Substitutions in a nanobody against a Sphingomonas helix-turn-helix protein

The target is a helix-turn-helix domain-containing protein from Sphingomonas, and the sequence used may be just one domain of it.

Target: MDSNLTMLAALELAVRRIGGQSATARCRGVSQPTVHNWLRKAKKCPPEHVLGMEAASEVSRHDLRPDLYPREDATPTPAAPPLIEQARS

Starting nanobody: DVQLVESGGGLVQPGGSLRLSCAASGDLSNILAMGWYRQAPGKQRELVATINDDGETYYADSVKGRFTISRDNAKNTVYLQMNSLRPEDTAVYYCNALKLIGRLIVKHYWGQGTLVTVSS

Folding the sequences together gives this model.
Amino acid sequence: MDSNLTMLAALELAVRRIGGQSATARCRGVSQPTVHNWLRKAKKCPPEHVLGMEAASEVSRHDLRPDLYPREDATPTPAAPPLIEQARS
Amino acid sequence: DVQLVESGGGLVQPGGSLRLSCAASGDLSNILAMGWYRQAPGKQRELVATINDDGETYYADSVKGRFTISRDNAKNTVYLQMNSLRPEDTAVYYCNALKLIGRLIVKHYWGQGTLVTVSS
Repeated sequence: MDSNLTMLAALELAVRRIGGQSATARCRGVSQPTVHNWLRKAKKCPPEHVLGMEAASEVSRHDLRPDLYPREDATPTPAAPPLIEQARS
Repeated sequence: DVQLVESGGGLVQPGGSLRLSCAASGDLSNILAMGWYRQAPGKQRELVATINDDGETYYADSVKGRFTISRDNAKNTVYLQMNSLRPEDTAVYYCNALKLIGRLIVKHYWGQGTLVTVSS
């Protein structure tokens, strides 16, 4: 699978799970046109939004931006990775 | 808190129809989206459909054209109309709500699930 197609597909899935571009914009504190540009122009999740998008969508940071968050091994150790911890303000 | 209760699952023949309901209660402020996910035995949970606060809808490719998500705001209920059902639609269907609970902080709420079996 092409890595660009994987990053765009991951972002598209994340946006769908959150409820669309306007819901994603509210979730991330940006404008809806900004989310549109992530999808149409950048075709990947911006670095500063990767962890927040992962938390909102349950699409892994490793799928959203494998270039920034590479998997440590192609065959993960059977020991489960730590649960994603969510901070609350 | 948000509580979600699914209903409407059951056994149906291929080509048949079923309507799932998800009644929401509790603190329903700041819900960004509600939706349906499903999990077949031995598979990962997958998105089926979502509907957001503005009424925009999204569907998985596998159900597009056959399933319709809708909302009745008076009843705080989200529906999934499933038409032209196929054996591969057999799964436990879970309702989900995504709520904004702080500045840029979200939480998912899940129902207990309702079983849909499509079989001759």

The site runs from the target's helical R16, R17 and I18 through a turn at G19 and G20 to S22, R26, C27 and R28, and takes in nearby A56 and E58. Numbering is sequential along each chain, not by an antibody scheme. All structures and effects here come from computation, with no experiment behind them. Each variant is made from, and compared with, the best design so far, called the working design. Substitutions are always in the nanobody.

The first variant is T50A+D54I, both in CDR2. T50 hydrogen-bonds to the backbone of target R16, and D54 to target S22. The pair is expected to hurt. No reliable pose emerges. Neither new side chain can hydrogen-bond, a plausible cause, though their effects cannot be separated.

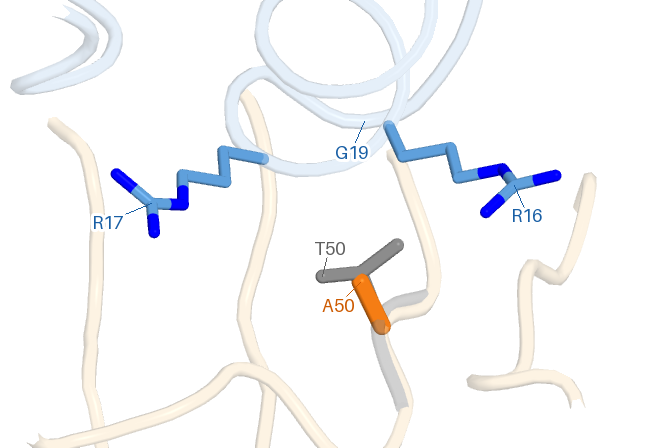
T50A overlaid on the earlier pose near target R16, R17 and G19, with the old side chain gray, the new one orange and target residues blue. These views use one predicted model apiece and draw its polar contacts as dashes; some don't hold up in repeat predictions, and the text doesn't count them.

In N52V+L98W, the CDR2 asparagine being replaced lies against target G19 and hydrogen-bonds to its backbone, while the CDR3 leucine rests on target I18. This too is expected to hurt. The complex cannot be modelled with confidence; the lost amide, the bulky tryptophan or both may be responsible.

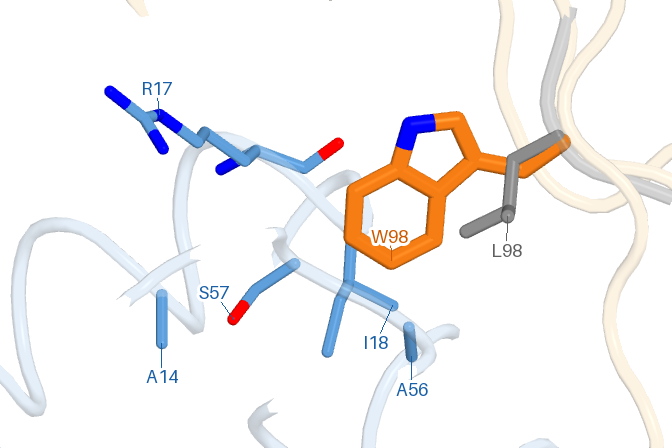
L98W overlaid on the earlier pose, with target A14, R17, I18, A56 and S57.

T50N changes only the threonine bonded to the backbone of target R16. It is expected to help, and joins the working design. N50 keeps that same bond, so the contacts do not explain the gain, though the longer amide may reach the backbone more comfortably.

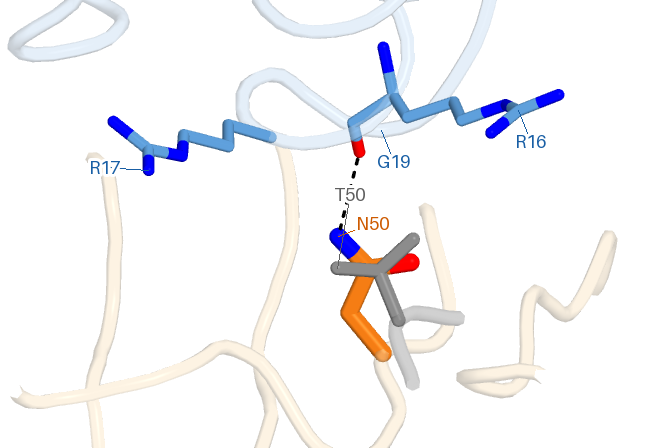
T50N beside target R16, R17 and G19.

E56R reverses the charge of a CDR2 residue that only grazes target G19 and S22. It is expected to hurt badly, and no dependable pose is found. A long, positive side chain probably sits poorly against a site already rich in arginine.

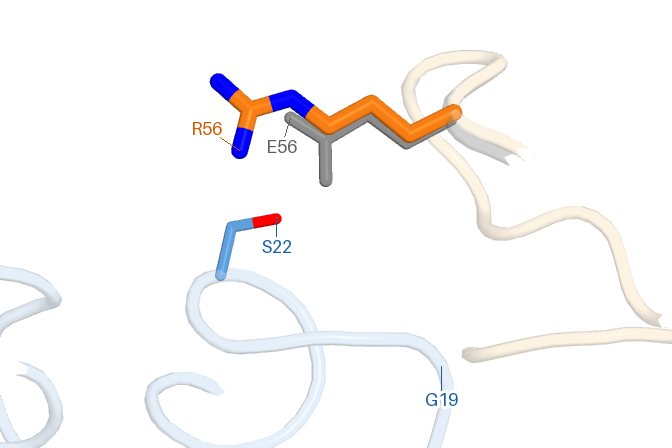
E56R overlaid on the earlier pose, near target G19 and S22.

D54N+L100H alters the aspartate bonded to target S22 and a CDR3 leucine at the fringe of target R26 and C27. The pair is expected to hurt a great deal. The binding mode becomes uncertain. Removing a negative charge near R26 could matter, but so could the histidine.

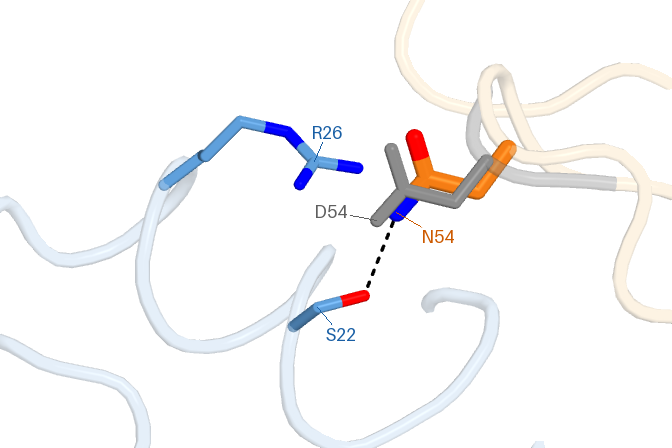
D54N with target S22 and R26.

Y58Q replaces a CDR2 tyrosine lying against target R16. It is expected to help greatly, and is carried forward. Q58 contacts both R16 and G19. Elsewhere, framework L47 gains packing against R16 and N50 adds a bond to the R17 backbone, while V106 in CDR3 leaves target C27. The slimmer side chain seems to let CDR2 settle closer to the turn.

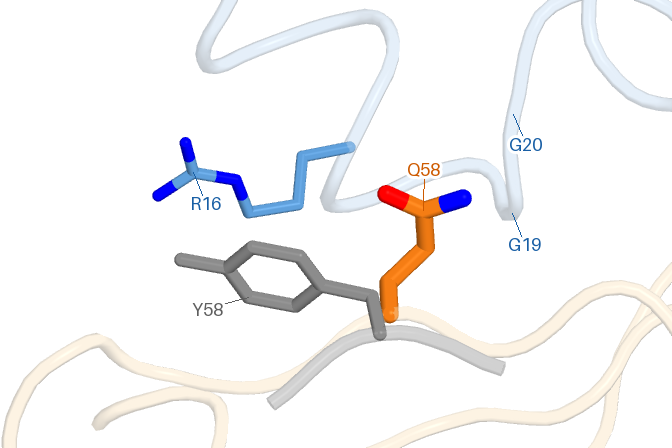
Y58Q against target R16, G19 and G20.

Next door, Y59M changes a tyrosine that hardly reaches target R16. It is expected to make no real difference, and the working design stands. Methionine is just as remote, suggesting that this side chain contributes little to the interface.

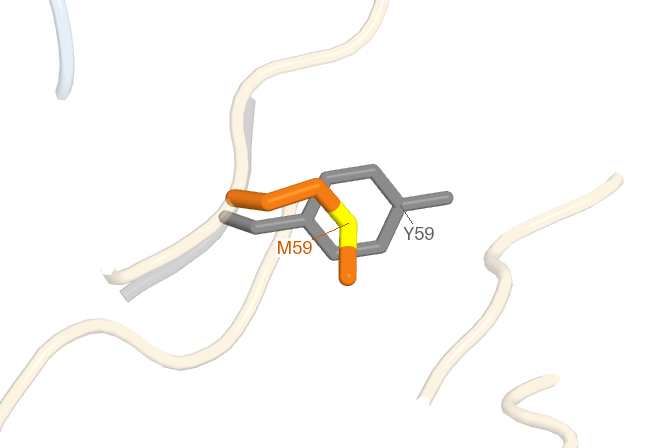
Y59M, with no target residue near enough to be drawn.

L32Y+L98F puts aromatic rings in place of the CDR1 leucine on target R26 and C27 and the CDR3 leucine on target I18. The combination is expected to hurt severely. With no trustworthy pose to inspect, crowding at either position is only a guess.

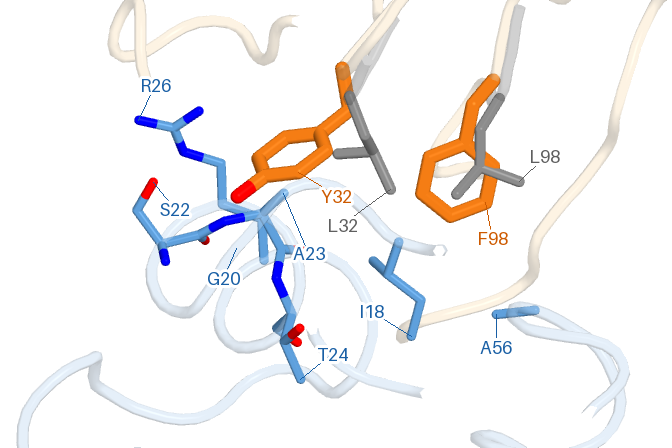
L32Y+L98F overlaid on the earlier pose, with target I18, G20, S22, A23, T24, R26 and A56.

D54L+L98K comes next. D54 now has a salt bridge to target R26 as well as its bond to S22, and L98 still covers I18. The pair is expected to hurt heavily. L54 merely brushes S22, whereas K98 stays on I18 and bonds to the R17 backbone. L32 shifts from target C27 to A23, and L100 picks up C27. Losing the aspartate's polar contacts is a likely cost, though a lysine beside hydrophobic I18 may add to it.

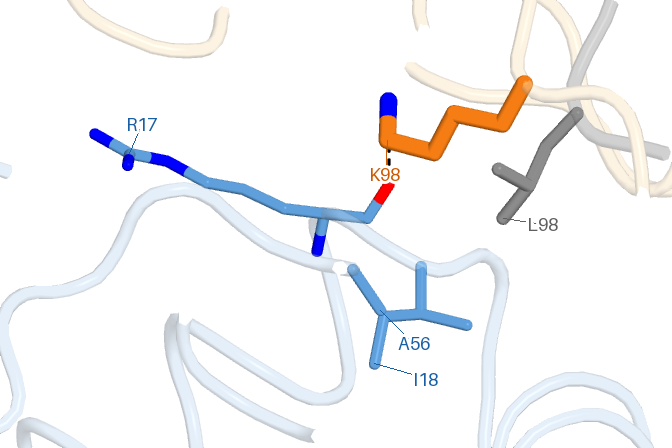
L98K with target R17, I18 and A56.

N52M replaces an asparagine that nestles against target G19 and hydrogen-bonds to its backbone and to S22. On its own, it is expected to hurt sharply. The nanobody has no convincing placement. Methionine is longer and lacks the amide, so the turn appears to need a compact polar partner, consistent with the earlier valine variant.

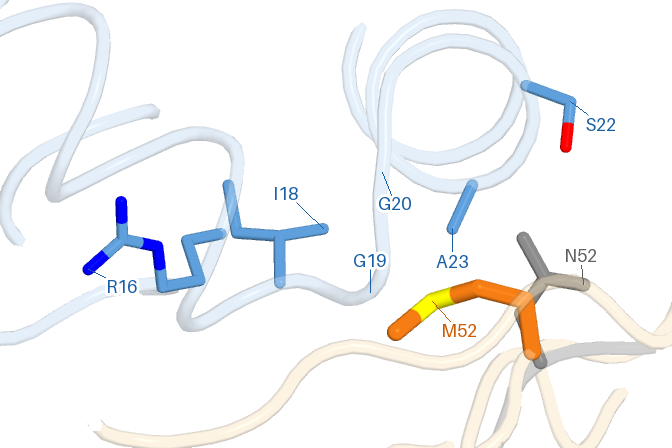
N52M overlaid on the earlier pose, among target R16, I18, G19, G20, S22 and A23.

R103P+H108N lies in CDR3, where R103 has no lasting target contact and H108 bonds to the backbone of target A56. Together they are expected to help, and both enter the working design. N108 bonds to the backbones of A55 and A56, and framework Y37 gains packing on target R17. P103 also stays clear of the target, but it could stiffen the loop and it removes a positive charge, so neither substitution can take sole credit.

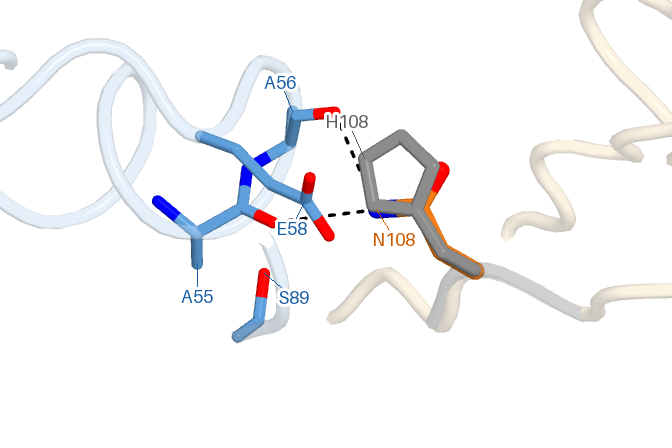
H108N with the old binder overlaid on the new pose, near target A55, A56, E58 and S89.

N50D swaps the amide bonded to the backbones of target R16 and R17 for a carboxylate of similar size. It is expected to hurt badly, leaving no credible pose. Although its neighbours are arginines, this position probably addresses their backbone carbonyls. Threonine and asparagine can donate a hydrogen bond to those, while aspartate and alanine cannot.

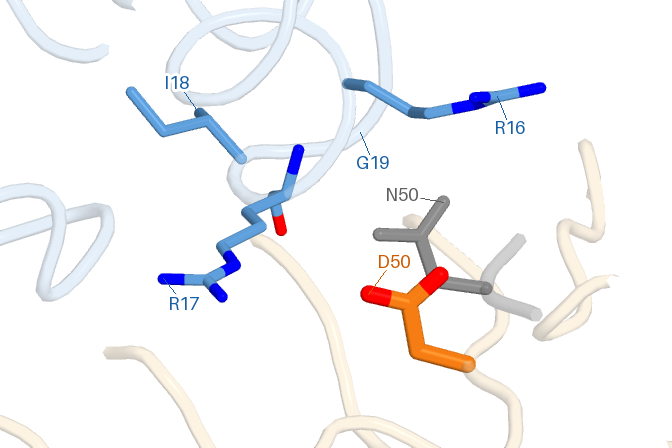
N50D beside target R16, R17, I18 and G19.

A33W enlarges a CDR1 alanine in faint contact with target I18 and G19. The change is expected to hurt greatly. The modelled complex is unreliable, most likely because there is no room for an indole ring against the turn.

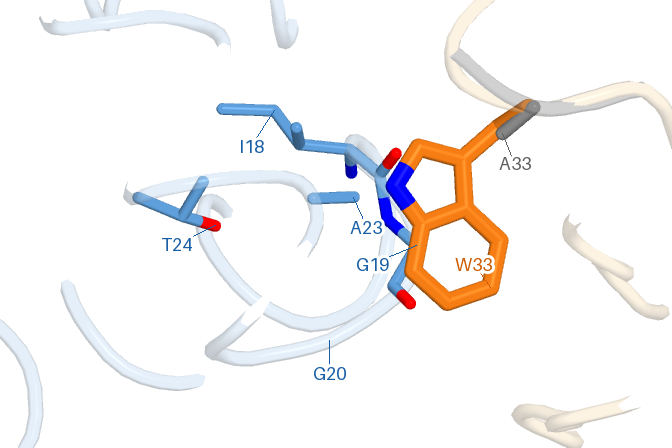
A33W overlaid on the earlier pose, with target I18, G19, G20, A23 and T24.

D54S+Q58R alters the aspartate holding target S22 and R26 and the glutamine lying along target R16, G19 and G20. This variant is expected to hurt a lot. R58 keeps that packing and adds a bond to the G19 backbone, but S54 makes no stable contact and N52 loses S22. The weakened hold on S22 and R26 may be the cause, as may the added positive charge near R16.

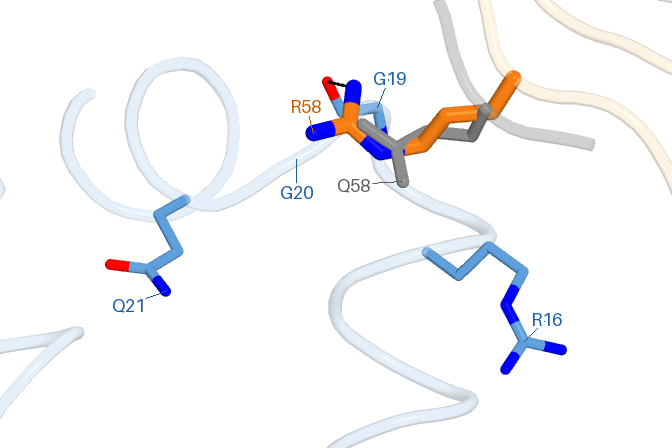
Q58R with target R16, G19, G20 and Q21.

Q58Y restores the original tyrosine in place of the glutamine spanning target R16, G19 and G20. The reversal is expected to hurt strongly. Y58 reaches only R16, and both N52 and E56 lose hydrogen bonds to target S22. This supports the idea that the ring holds CDR2 away from the turn.

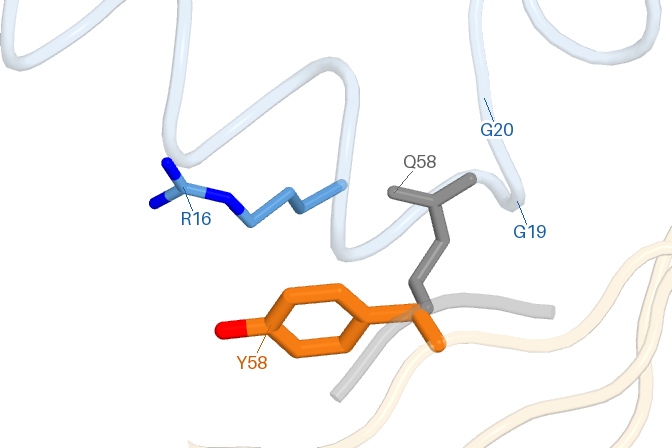
Q58Y against target R16, G19 and G20.

D53Q+L100N changes two peripheral residues. D53 in CDR2, salt-bridged to target R26 at the start, now only skims it, and L100 skims R26 and C27. The pair is expected to be about neutral and is not kept. Q53 lies against R26 and hydrogen-bonds to it, and L32 also gains R26, while N100 remains marginal and V106 loses target A55. The gains and the loss may cancel.

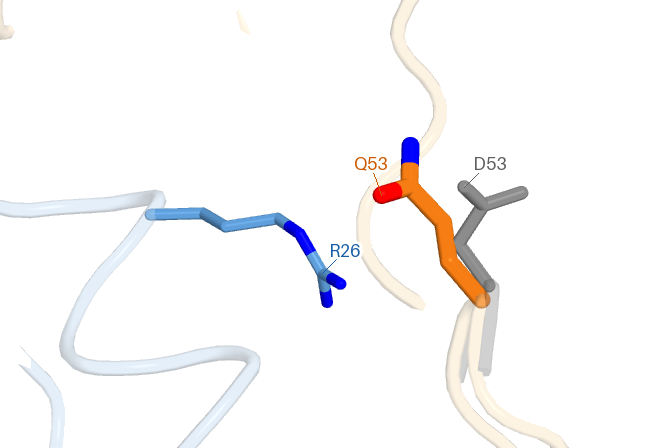
D53Q beside target R26.

L98P replaces the leucine that now spans target I18 and A56. It is expected to hurt. P98 scarcely reaches I18. Although L32 gains target R26, the D54 salt bridge disappears, and V106 and N108 both lose target A55. Proline probably fills the space poorly and may distort CDR3.

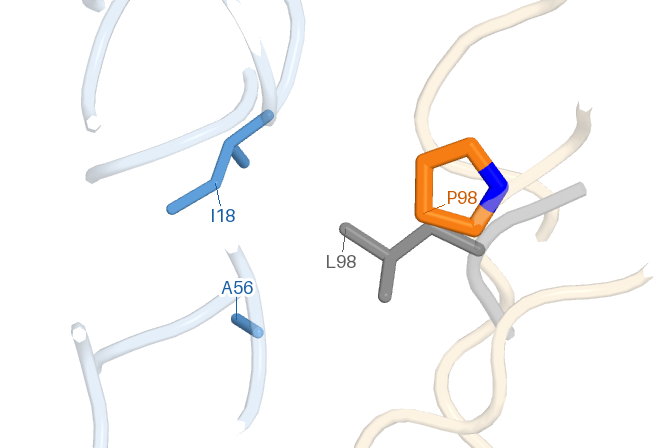
L98P with target I18 and A56.

The best design overall carries T50N+Y58Q+R103P+H108N. It is predicted to bind far better than the starting nanobody, with a confidently modelled interface.

Final design: DVQLVESGGGLVQPGGSLRLSCAASGDLSNILAMGWYRQAPGKQRELVANINDDGETQYADSVKGRFTISRDNAKNTVYLQMNSLRPEDTAVYYCNALKLIGPLIVKNYWGQGTLVTVSS

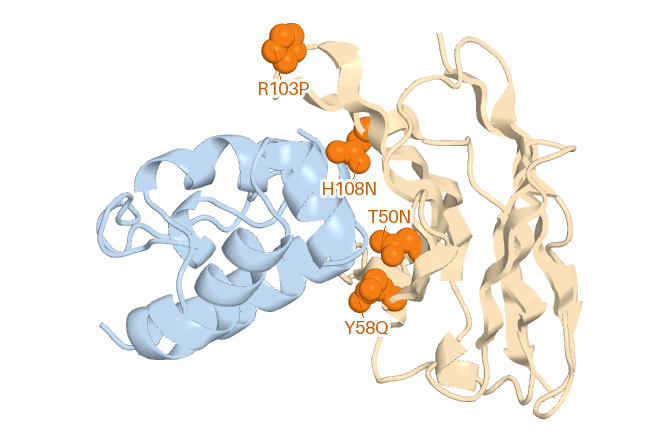
The whole final complex, with the target pale blue, the nanobody pale orange and side chains that differ from the start as orange spheres.

For this target, the predictions favor compact polar side chains in CDR2, fitted to the exposed backbone around the glycine turn. That means asparagine at 50 for target R16 and R17, asparagine at 52 for G19 and S22, and glutamine over tyrosine at 58. Acidic D54 and E56 suit the region of target S22 and R26, although D54 is only ever changed alongside another residue.

The favored design also keeps aliphatic side chains in CDR1 and CDR3: L32 on target C27, L98 on I18 and A56, L104 on R28, and V106 on A55 and A56. N108, introduced together with P103, binds the A55 and A56 backbone. In the framework, Y37 and L47 cover the target's R16 and R17 patch and R45 pairs with E58, though none of these is varied. Positions 53, 59 and 100 appear to tolerate some change. The predictions argue against bulk at 33, aspartate at 50, methionine at 52, arginine at 56 and proline at 98, and, less certainly, against hydrophobic residues at 54 and aromatic rings at 32 or 98.